Designing a Minibinder against a DUF6176 Family Protein

The target is a DUF6176 family protein from Lactobacillaceae, and the sequence shown may be a single domain of it.

Target sequence: MLELEGFPIFSNKIEKAKDWMAFLKTNQKAVNRTLINENMVSEQIFSLTINNTFYLCWYSQQTKPSQPVQQSTDPVDIKHVQFWNECVDNSKPTLKFKLENSFTPT
Starting binder sequence: SSPRAKMIAINFVKVIATGRLKVNPGETPKEIARKAYDQVVKEAKENGEKSFSNLRADDDDMEFAEASIKAYLEQ

Backbone model:
């Protein structure tokens, strides 16, 4: 299952969001372990700015439906949640995408 | 489910797991999720946390949170 969604970032948290992305990159092994536990084949994060709103966009593929959340003690997961709670403006609509077509030449 | 739905569900389950939200006998996961919504927003406002102070959860966010609450209560 392919998903793409863009999340608005508070205008005063853009530098923190860049720190967030650098944190994930530095901790890639732990991030990949988390993705495996969530049945994720891949996850890419993109950014763009539309009308002065900065977005972080998750493009992901799962092999199975998401499992209900479980409490995690992994320090990387804990910090990821902290970054989300600080940076993402949950009061604004997200950028939603519908998958119209998918082609794989194999 | 989206990264946002997962983050909302994490915060809802947390207020239940820490005992800050009481679950009464006979309450459905849907009813509990509505209470968790109000509790998470209230706590965010009290702590000056902006991300959840004006939370806008859509139906898909709430459905995933309900499923997560149900799974937590059944373990």
């Amino acid at each position: 299952m392919l998903e793409l969604e863009g999340f608005p970032i508070f205008s005063n948290k853009i530098e923190k969001a860049k720190d967030w992305m650098a944190f994930l990159k530095t901790n890639q092994k732990a991030v990949n372990r988390t993705l495996i536990n969530e049945n994720m084949v891949s996850e890419q994060i993109f950014s763009l700015t539309i009308n002065n709103t900065f977005y972080l966009c998750w493009y992901s593929q799962q092999t199975k439906p998401s499992q209900p959340v479980q409490q995690s003690t992994d320090p990387v997961d804990i910090k990821h949640v902290q970054f989300w709670n600080e940076c993402v403006d949950n009061s604004k609509p997200t950028l939603k995408f519908k998958l119209e077509n998918s082609f794989t030449p194999t | 489910s989206s990264p946002r739905a997962k983050m909302i569900a994490i915060n809802f389950v947390k207020v239940i797991a820490t005992g800050r939200l009481k679950v009464n006998p006979g309450e459905t996961p849907k009813e509990i999720a509505r209470k968790a919504y109000d509790q998470v927003v209230k706590e965010a406002k009290e702590n000056g946390e902006k991300s959840f102070s004006n939370l806008r959860a859509d139906d898909d966010d709430m459905e995933f949170a309900e499923a997560s609450i149900k799974a937590y209560l059944e373990q």

Every structure and every effect described here is the output of a computer model, and no experiment has yet checked any of them.

Step 1. Problem: Arg56 sits in the binder's loop after helix 3, and Ala67 sits in helix 4. What happens when the swaps Arg56Glu and Ala67Val are made together? Solution: Computed binding stays about level, so the working design is unchanged. Arg56 pairs backbone to backbone with target Asn90 and rests on Ser91, while Glu56 only grazes Asn90. Val67 gains packing on target Pro68, where Ala67 has almost none. Perhaps the extra hydrophobic bulk offsets the loss in the loop, but the pair cannot prove it.

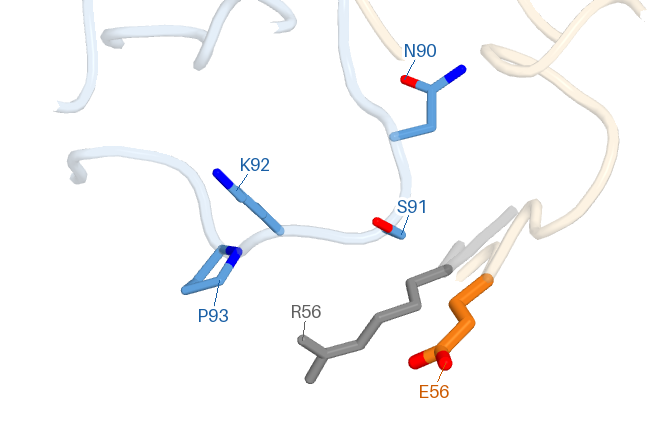
Close-up of Arg56Glu near target Asn90 and Ser91, with the old side chain in gray, the new one in orange and the target's residues in blue. In every panel, a dashed line is a polar contact in that particular model; the text follows the consensus of the predictions, so the two can differ.

Step 2. Problem: Lys50 lies at the start of binder helix 3 and Phe64 in helix 4. How does the working design respond to Lys50Glu plus Phe64Asp? Solution: It is predicted to bind worse, and neither swap is kept. Lys50 packs on target Phe10, and Phe64 covers Ser66, Gln67, Pro68 and Val69. With both swaps the model no longer places the binder reliably, so no new contacts can be read. A likely reason is that a small, charged Asp cannot replace a broad aromatic ring over Pro68 and Val69, though Lys50Glu may share the blame.

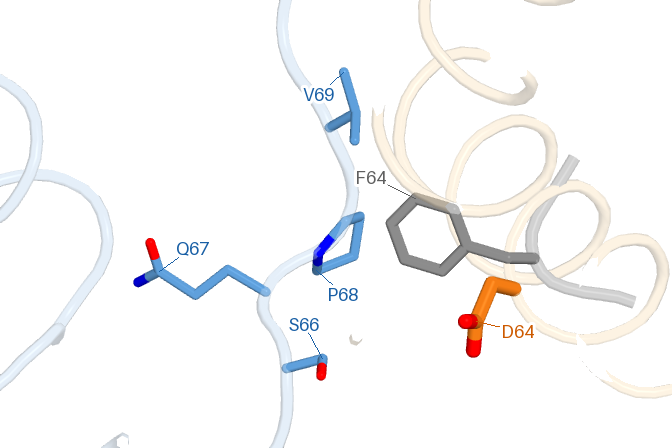
Close-up of Phe64Asp with target Ser66, Gln67, Pro68 and Val69.

Step 3. Problem: Can Lys6, in binder helix 1, become Tyr while Phe64 becomes Gln? Solution: The predicted effect is negative, and the working design stays as it is. Lys6 forms a salt bridge with target Glu38, and Phe64 covers the Ser66 to Val69 stretch. The modelled complex again loses a dependable arrangement. Tyr brings no positive charge to Glu38 and Gln brings no aromatic ring, so either loss could plausibly matter; the test does not separate them.

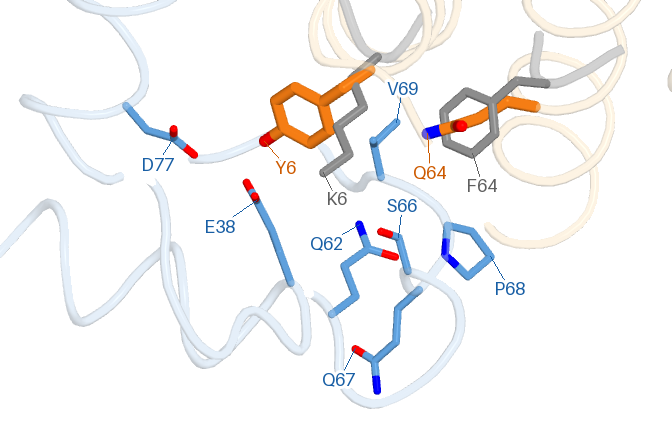
Close-up of Lys6Tyr and Phe64Gln with target Glu38, Gln67, Pro68 and Val69.

Step 4. Problem: Arg56 is still in the working design. What does Arg56His do on its own? Solution: The modelled interaction is essentially unchanged, and Arg56 stays. The backbone pairing with target Asn90 and the packing on Ser91 both fade, leaving His56 just within reach of Asn90. Since the contacts shrink without a predicted cost, this loop position probably contributes little to binding.

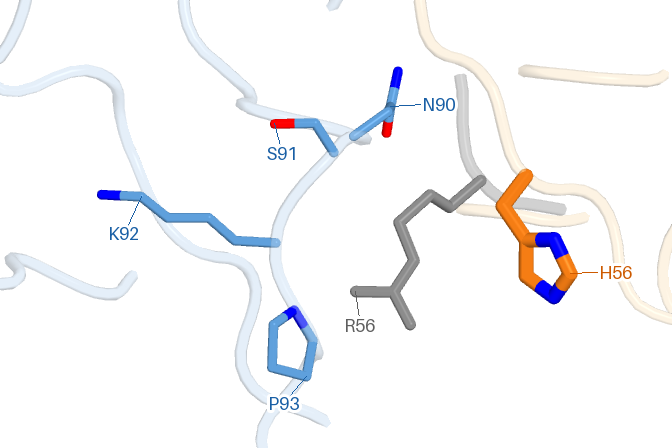
Close-up of Arg56His with target Asn90 and Ser91.

Step 5. Problem: Phe52 sits in binder helix 3, facing target Asn85. What follows from Phe52Met alone? Solution: The modelled interaction gets stronger, and Met52 enters the working design. Both side chains pack on Asn85. Around them, Arg4 gains a salt bridge with target Glu5 and Asn54 packs on Asn90, while Leu55 gives up its own packing there. Met is slimmer and more flexible than Phe, which may let the neighbouring residues settle better.

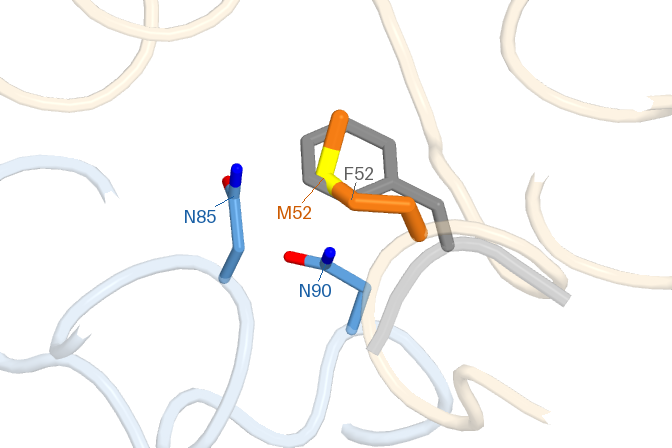
Close-up of Phe52Met with target Asn85 and Asn90.

Step 6. Problem: Val13, in binder helix 1, faces target Gln71. Does a large aromatic side chain suit this place, as in Val13Tyr? Solution: Computed binding goes down, and Val13 is retained. Tyr13 touches more of the target, packing on Gln70 as well as Gln71. Elsewhere, though, Ser1 loses a hydrogen bond to Ser66 and Ala9 loses its packing on Val69. The bulk of Tyr may push the helix slightly away, trading good contacts for a local one.

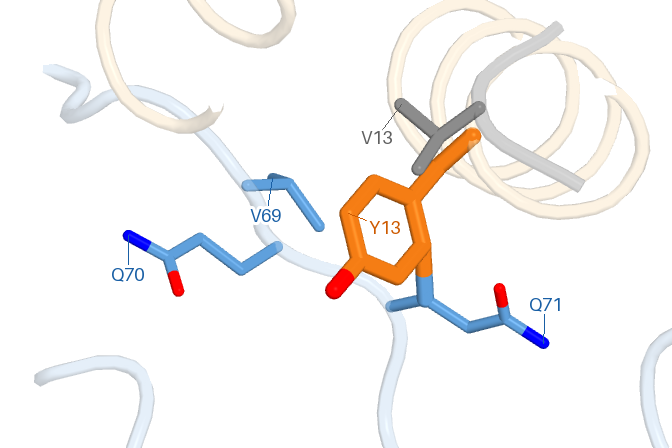
Close-up of Val13Tyr with target Val69, Gln70 and Gln71.

Step 7. Problem: Ser1 opens the binder chain, and Met52 is now in helix 3. What if Ser1Tyr and Met52Thr are combined? Solution: This version is predicted to bind worse, so both residues stay. Ser1 hydrogen-bonds to target Ser66 through its side chain and backbone; Tyr1 keeps only backbone bonds, to Glu3 and Gln62. Thr52 gains a backbone hydrogen bond to Asn90 but drops the packing on Asn85. Thr is shorter and more polar than Met, which may explain part of the decline, though Ser1Tyr could equally contribute.

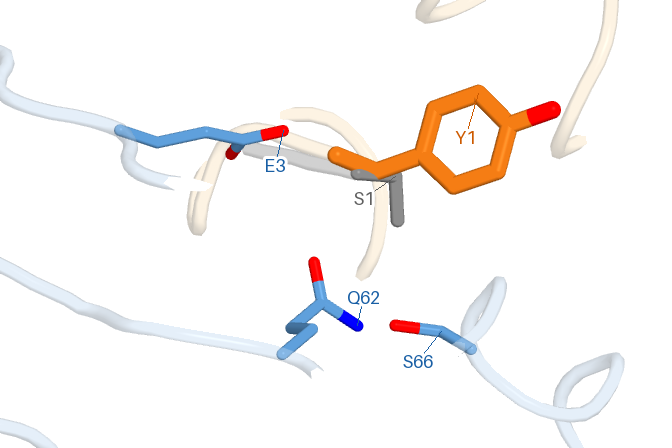
Close-up of Ser1Tyr with target Glu3, Gln62 and Ser66.

Step 8. Problem: Met7, in binder helix 1, lies against the target's helical surface. What happens when Met7Asn is made along with Met52Phe? Solution: The predicted effect is negative, and the working design keeps both Met residues. Met7 packs on target Val81 and Trp84; Asn7 hydrogen-bonds to Trp84 but no longer covers Val81. Phe52 still packs on Asn85, while Arg4 loses its salt bridge with Glu5. A polar side chain seems a poor match for Val81, but the return of Phe52 may also count.

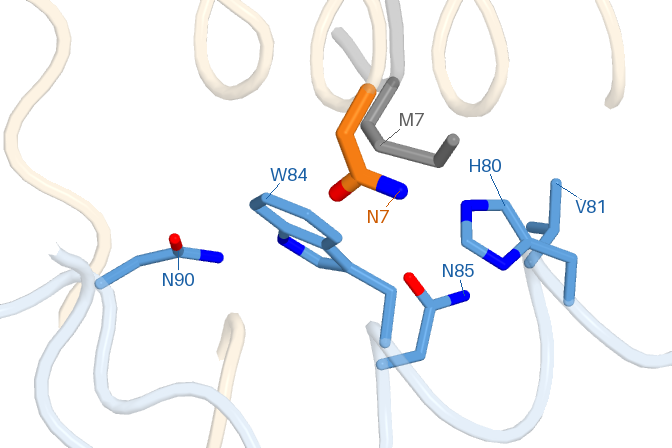
Close-up of Met7Asn with target Val81, Trp84 and Asn85.

Step 9. Problem: Arg4 is near the start of binder helix 1, and Leu55 follows helix 3. Would two aromatic residues, Arg4Trp and Leu55Phe, serve better? Solution: The modelled interaction gets weaker, and neither swap is adopted. Trp4 packs on target Phe7, Trp84 and Asn90, and Phe55 packs on Asn90, so contact is gained. But the salt bridge from Arg4 to Glu5 disappears, and Asn54 loses its packing on Asn90 and Ser91. Losing the positive charge beside Glu5 is one plausible cause; crowding near Asn90 is another.

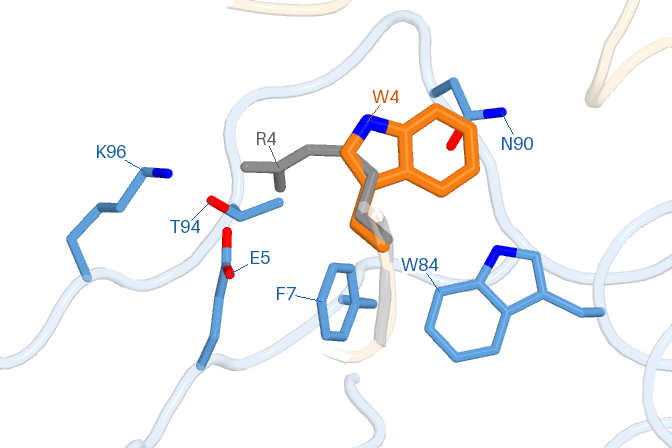
Close-up of Arg4Trp with target Glu5, Phe7, Trp84 and Asn90.

Step 10. Problem: Is Met52 special, or will another hydrophobic residue of similar size do, as in Met52Leu? Solution: Computed binding barely moves, and Met52 remains. Leu52 packs on target Asn85 just as Met52 does, and Ser68 gains packing on Val69. The two side chains are close in size and both are nonpolar, which probably explains why they are interchangeable here.

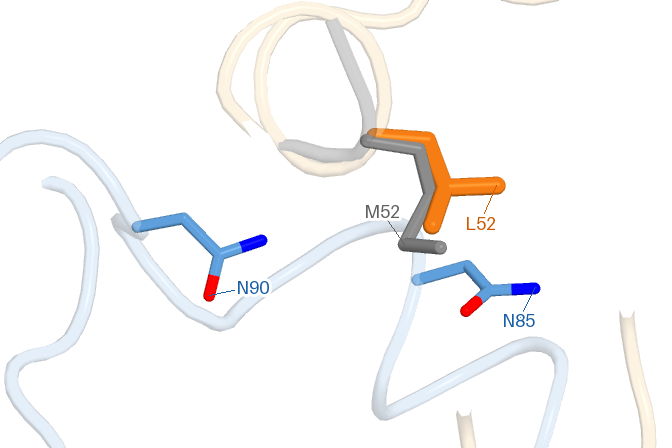
Close-up of Met52Leu with target Asn85 and Asn90.

Step 11. Problem: Lys6 faces target Glu38, and Lys50 faces Phe10. What does the pair Lys6Arg and Lys50Glu bring? Solution: The predicted effect is positive, and both swaps join the working design. Lys6 has a salt bridge with Glu38; Arg6 has salt bridges with both Glu38 and Glu43. Glu50 packs on Phe10, as Lys50 does. The second acidic partner for Arg6 offers a reasonable explanation, but the two swaps arrive together and the credit stays shared.

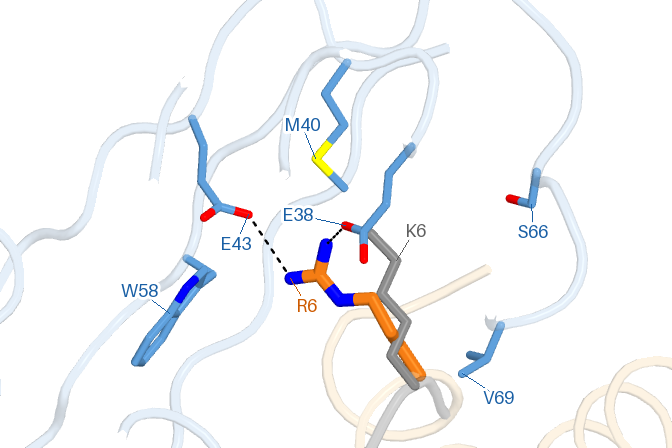
Close-up of Lys6Arg with target Glu38 and Glu43.

Step 12. Problem: How does the working design fare if the charge at position 6 is reversed, with Arg6Glu, while Leu55 becomes Asn? Solution: It is predicted to bind far worse, and Arg6 and Leu55 stay. Arg6 bridges target Glu38 and Glu43, whereas Glu6 sits close to Glu38 with the same negative charge. Leu55 and Asn55 alike only skim Asn90. Repulsion between acidic side chains is the likeliest reason for the large drop, with some doubt left by the second swap.

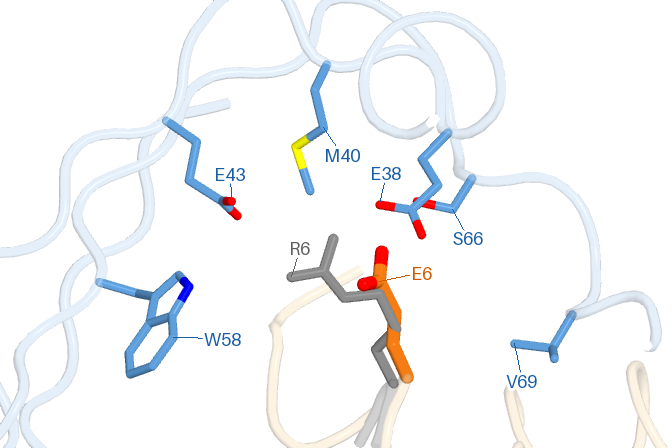
Close-up of Arg6Glu with target Glu38 and Glu43.

Step 13. Problem: Arg4 and Ala9 both lie on binder helix 1. What comes of Arg4His with Ala9Leu? Solution: Computed binding falls sharply, and neither swap is taken up. Arg4 packs on target Phe7 and Ala9 on Val69, but the new model gives no trustworthy placement from which to read contacts. Leu is much bulkier than Ala and may not fit against Val69, while His is shorter than Arg; the pair leaves the cause open.

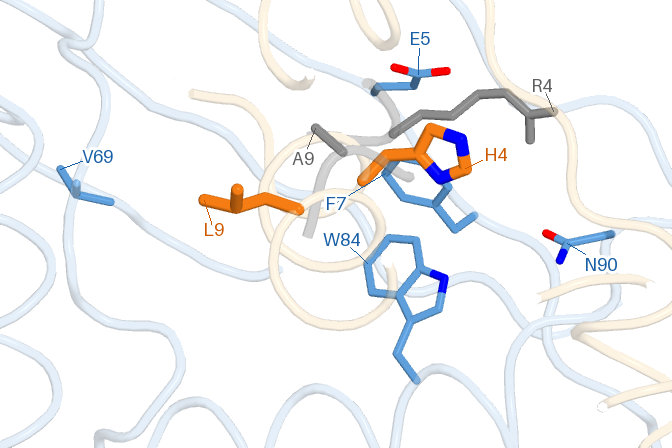
Close-up of Arg4His and Ala9Leu with target Phe7 and Val69.

Step 14. Problem: Glu49 sits in the loop just before binder helix 3, without a lasting contact to the target. What does Glu49Asn change? Solution: The design is predicted to bind better, and Asn49 is carried forward. Its side chain hydrogen-bonds to the backbone of target Asn85. Arg6 also gains a hydrogen bond to the backbone of Gln67 and packing on Val69. A neutral, polar side chain that can hydrogen-bond probably suits the exposed backbone here.

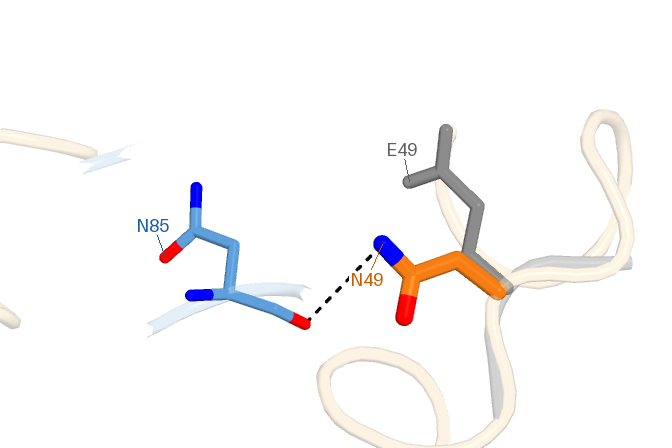
Close-up of Glu49Asn with target Asn85.

Step 15. Problem: Ala17 is further along binder helix 1, against target Gln71. Can this small residue become long and charged, as in Ala17Arg? Solution: The modelled interaction gets weaker, and Ala17 is kept. Both residues pack on Gln71, and Arg4 even gains a salt bridge with Glu5. However, Arg4 loses a hydrogen bond to Asn90, Arg6 loses its bond to the backbone of Gln67, and Ala71 leaves Pro68. The larger side chain may shift the binder, though the mixed contacts do not settle the matter.

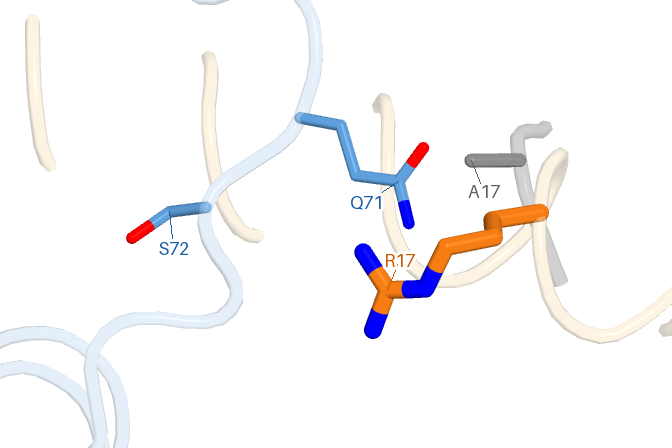
Close-up of Ala17Arg with target Gln71 and Ser72.

Step 16. Problem: Arg4 is near the target's Glu5 and Phe7, while Tyr37, in binder helix 2, has no steady contact with the target. What do Arg4Lys and Tyr37Lys do together? Solution: Computed binding goes up, and both swaps enter the working design. Lys4 still packs on Phe7 and gains a backbone hydrogen bond to Glu5, but the hydrogen bond from Arg4 to Asn90 is gone. Lys37 touches nothing steadily either. Lys preserves the positive charge at position 4, which may help, but the contacts do not show which swap matters.

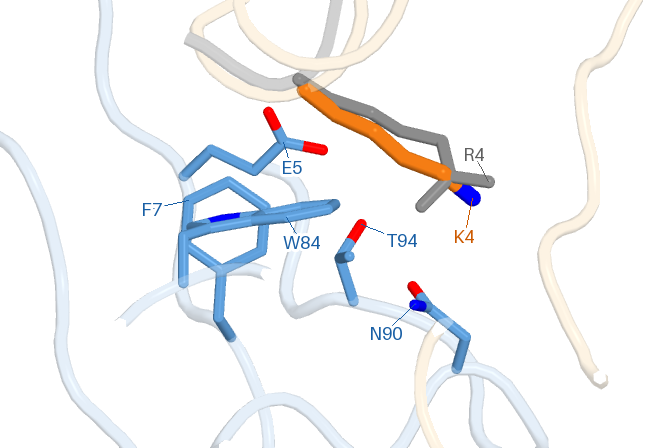
Close-up of Arg4Lys with target Glu5, Phe7 and Asn90.

Step 17. Problem: Glu50 and Asn54 both belong to binder helix 3. What if they become Met and Thr, through Glu50Met and Asn54Thr? Solution: The predicted effect is strongly negative, and the working design is left alone. Glu50 packs on target Phe10 and Asn54 on Asn90 and Ser91; neither Met50 nor Thr54 holds a steady contact. Lys4 also loses its backbone hydrogen bond to Glu5, and Met52 its packing on Trp84. Thr is shorter than Asn, which may cost reach, but the share of each swap is unknown.

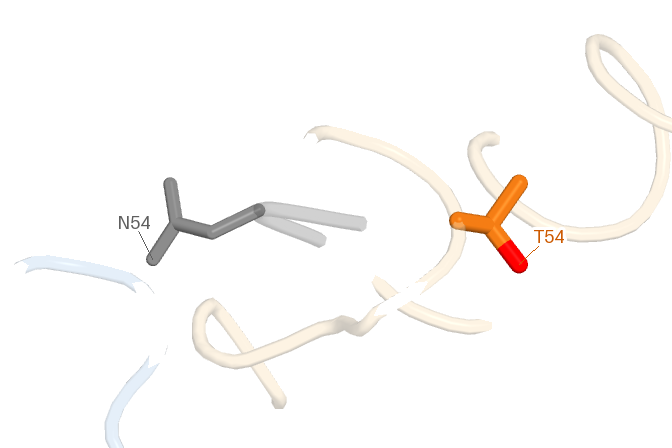
Close-up of Asn54Thr, with the old binder laid onto the new pose and no target residue close enough to be drawn.

Step 18. Problem: Ser51 sits in binder helix 3 amid target residues Phe10, Asn85, Glu86 and Asn90. How does Ser51Glu fare when joined with Phe64Leu? Solution: It is predicted to bind far worse, and both original residues stay. Ser51 hydrogen-bonds to Asn90 and to the backbones of Asn85 and Val88, and Phe64 packs on Gln67, Pro68 and Val69. The altered complex has no pose firm enough to interpret. A larger, negative side chain close to Glu86 is a plausible problem, as is the loss of the aromatic ring.

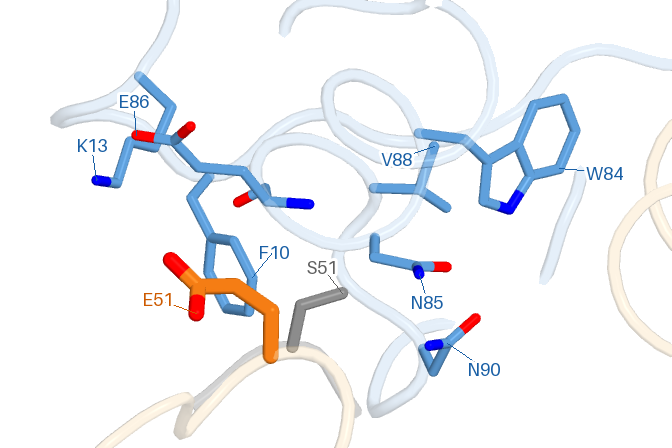
Close-up of Ser51Glu with target Phe10, Asn85, Glu86, Val88 and Asn90.

The best design overall is the one reached in step 16. It carries Arg4Lys, Lys6Arg, Tyr37Lys, Glu49Asn, Lys50Glu and Phe52Met, and its computed binding is far better than that of the starting design.

Final binder sequence: SSPKARMIAINFVKVIATGRLKVNPGETPKEIARKAKDQVVKEAKENGNESMSNLRADDDDMEFAEASIKAYLEQ

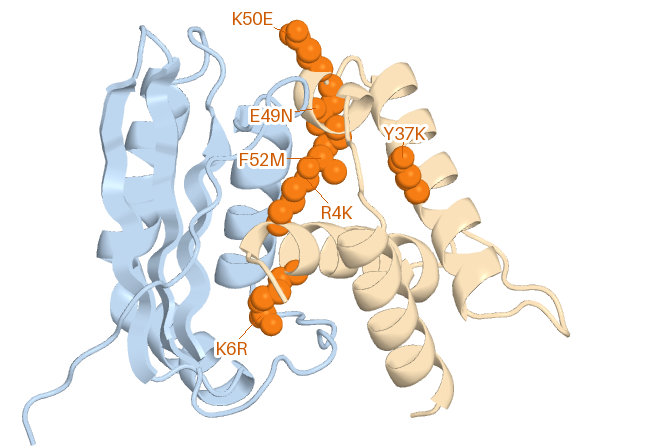
The whole final complex, with the target in pale blue, the binder in pale orange and the side chains that differ from the start as orange spheres.

What this target wants from a binder, as far as the predictions go, is a basic residue at position 6 facing Glu38, and never an acidic one. Position 4 favors a long, positive side chain beside Glu5 and Phe7, although every test there has a partner swap. Met7 suits Val81 and Trp84. Along the rest of helix 1, small residues are favored: Val13 and Ala17 each lose out to larger ones when tested alone, and Ala9 probably follows the same rule.

In helix 3, position 52 favors a flexible, medium-sized hydrophobic residue, Met or Leu, over Phe. Asn49 and Ser51 offer small polar groups to the backbone around Asn85, and Asn54 rests on Asn90 and Ser91. Position 50 depends on its company, since Glu appears in both a weaker and a stronger pair. In helix 4, Phe64 should stay aromatic over Pro68 and Val69: Asp, Gln and Leu all come out worse, though always beside another swap. Position 56 is tolerant. The predictions therefore favor avoiding negative charge near Glu38, bulk against Gln71, and polar replacements for the hydrophobic contacts.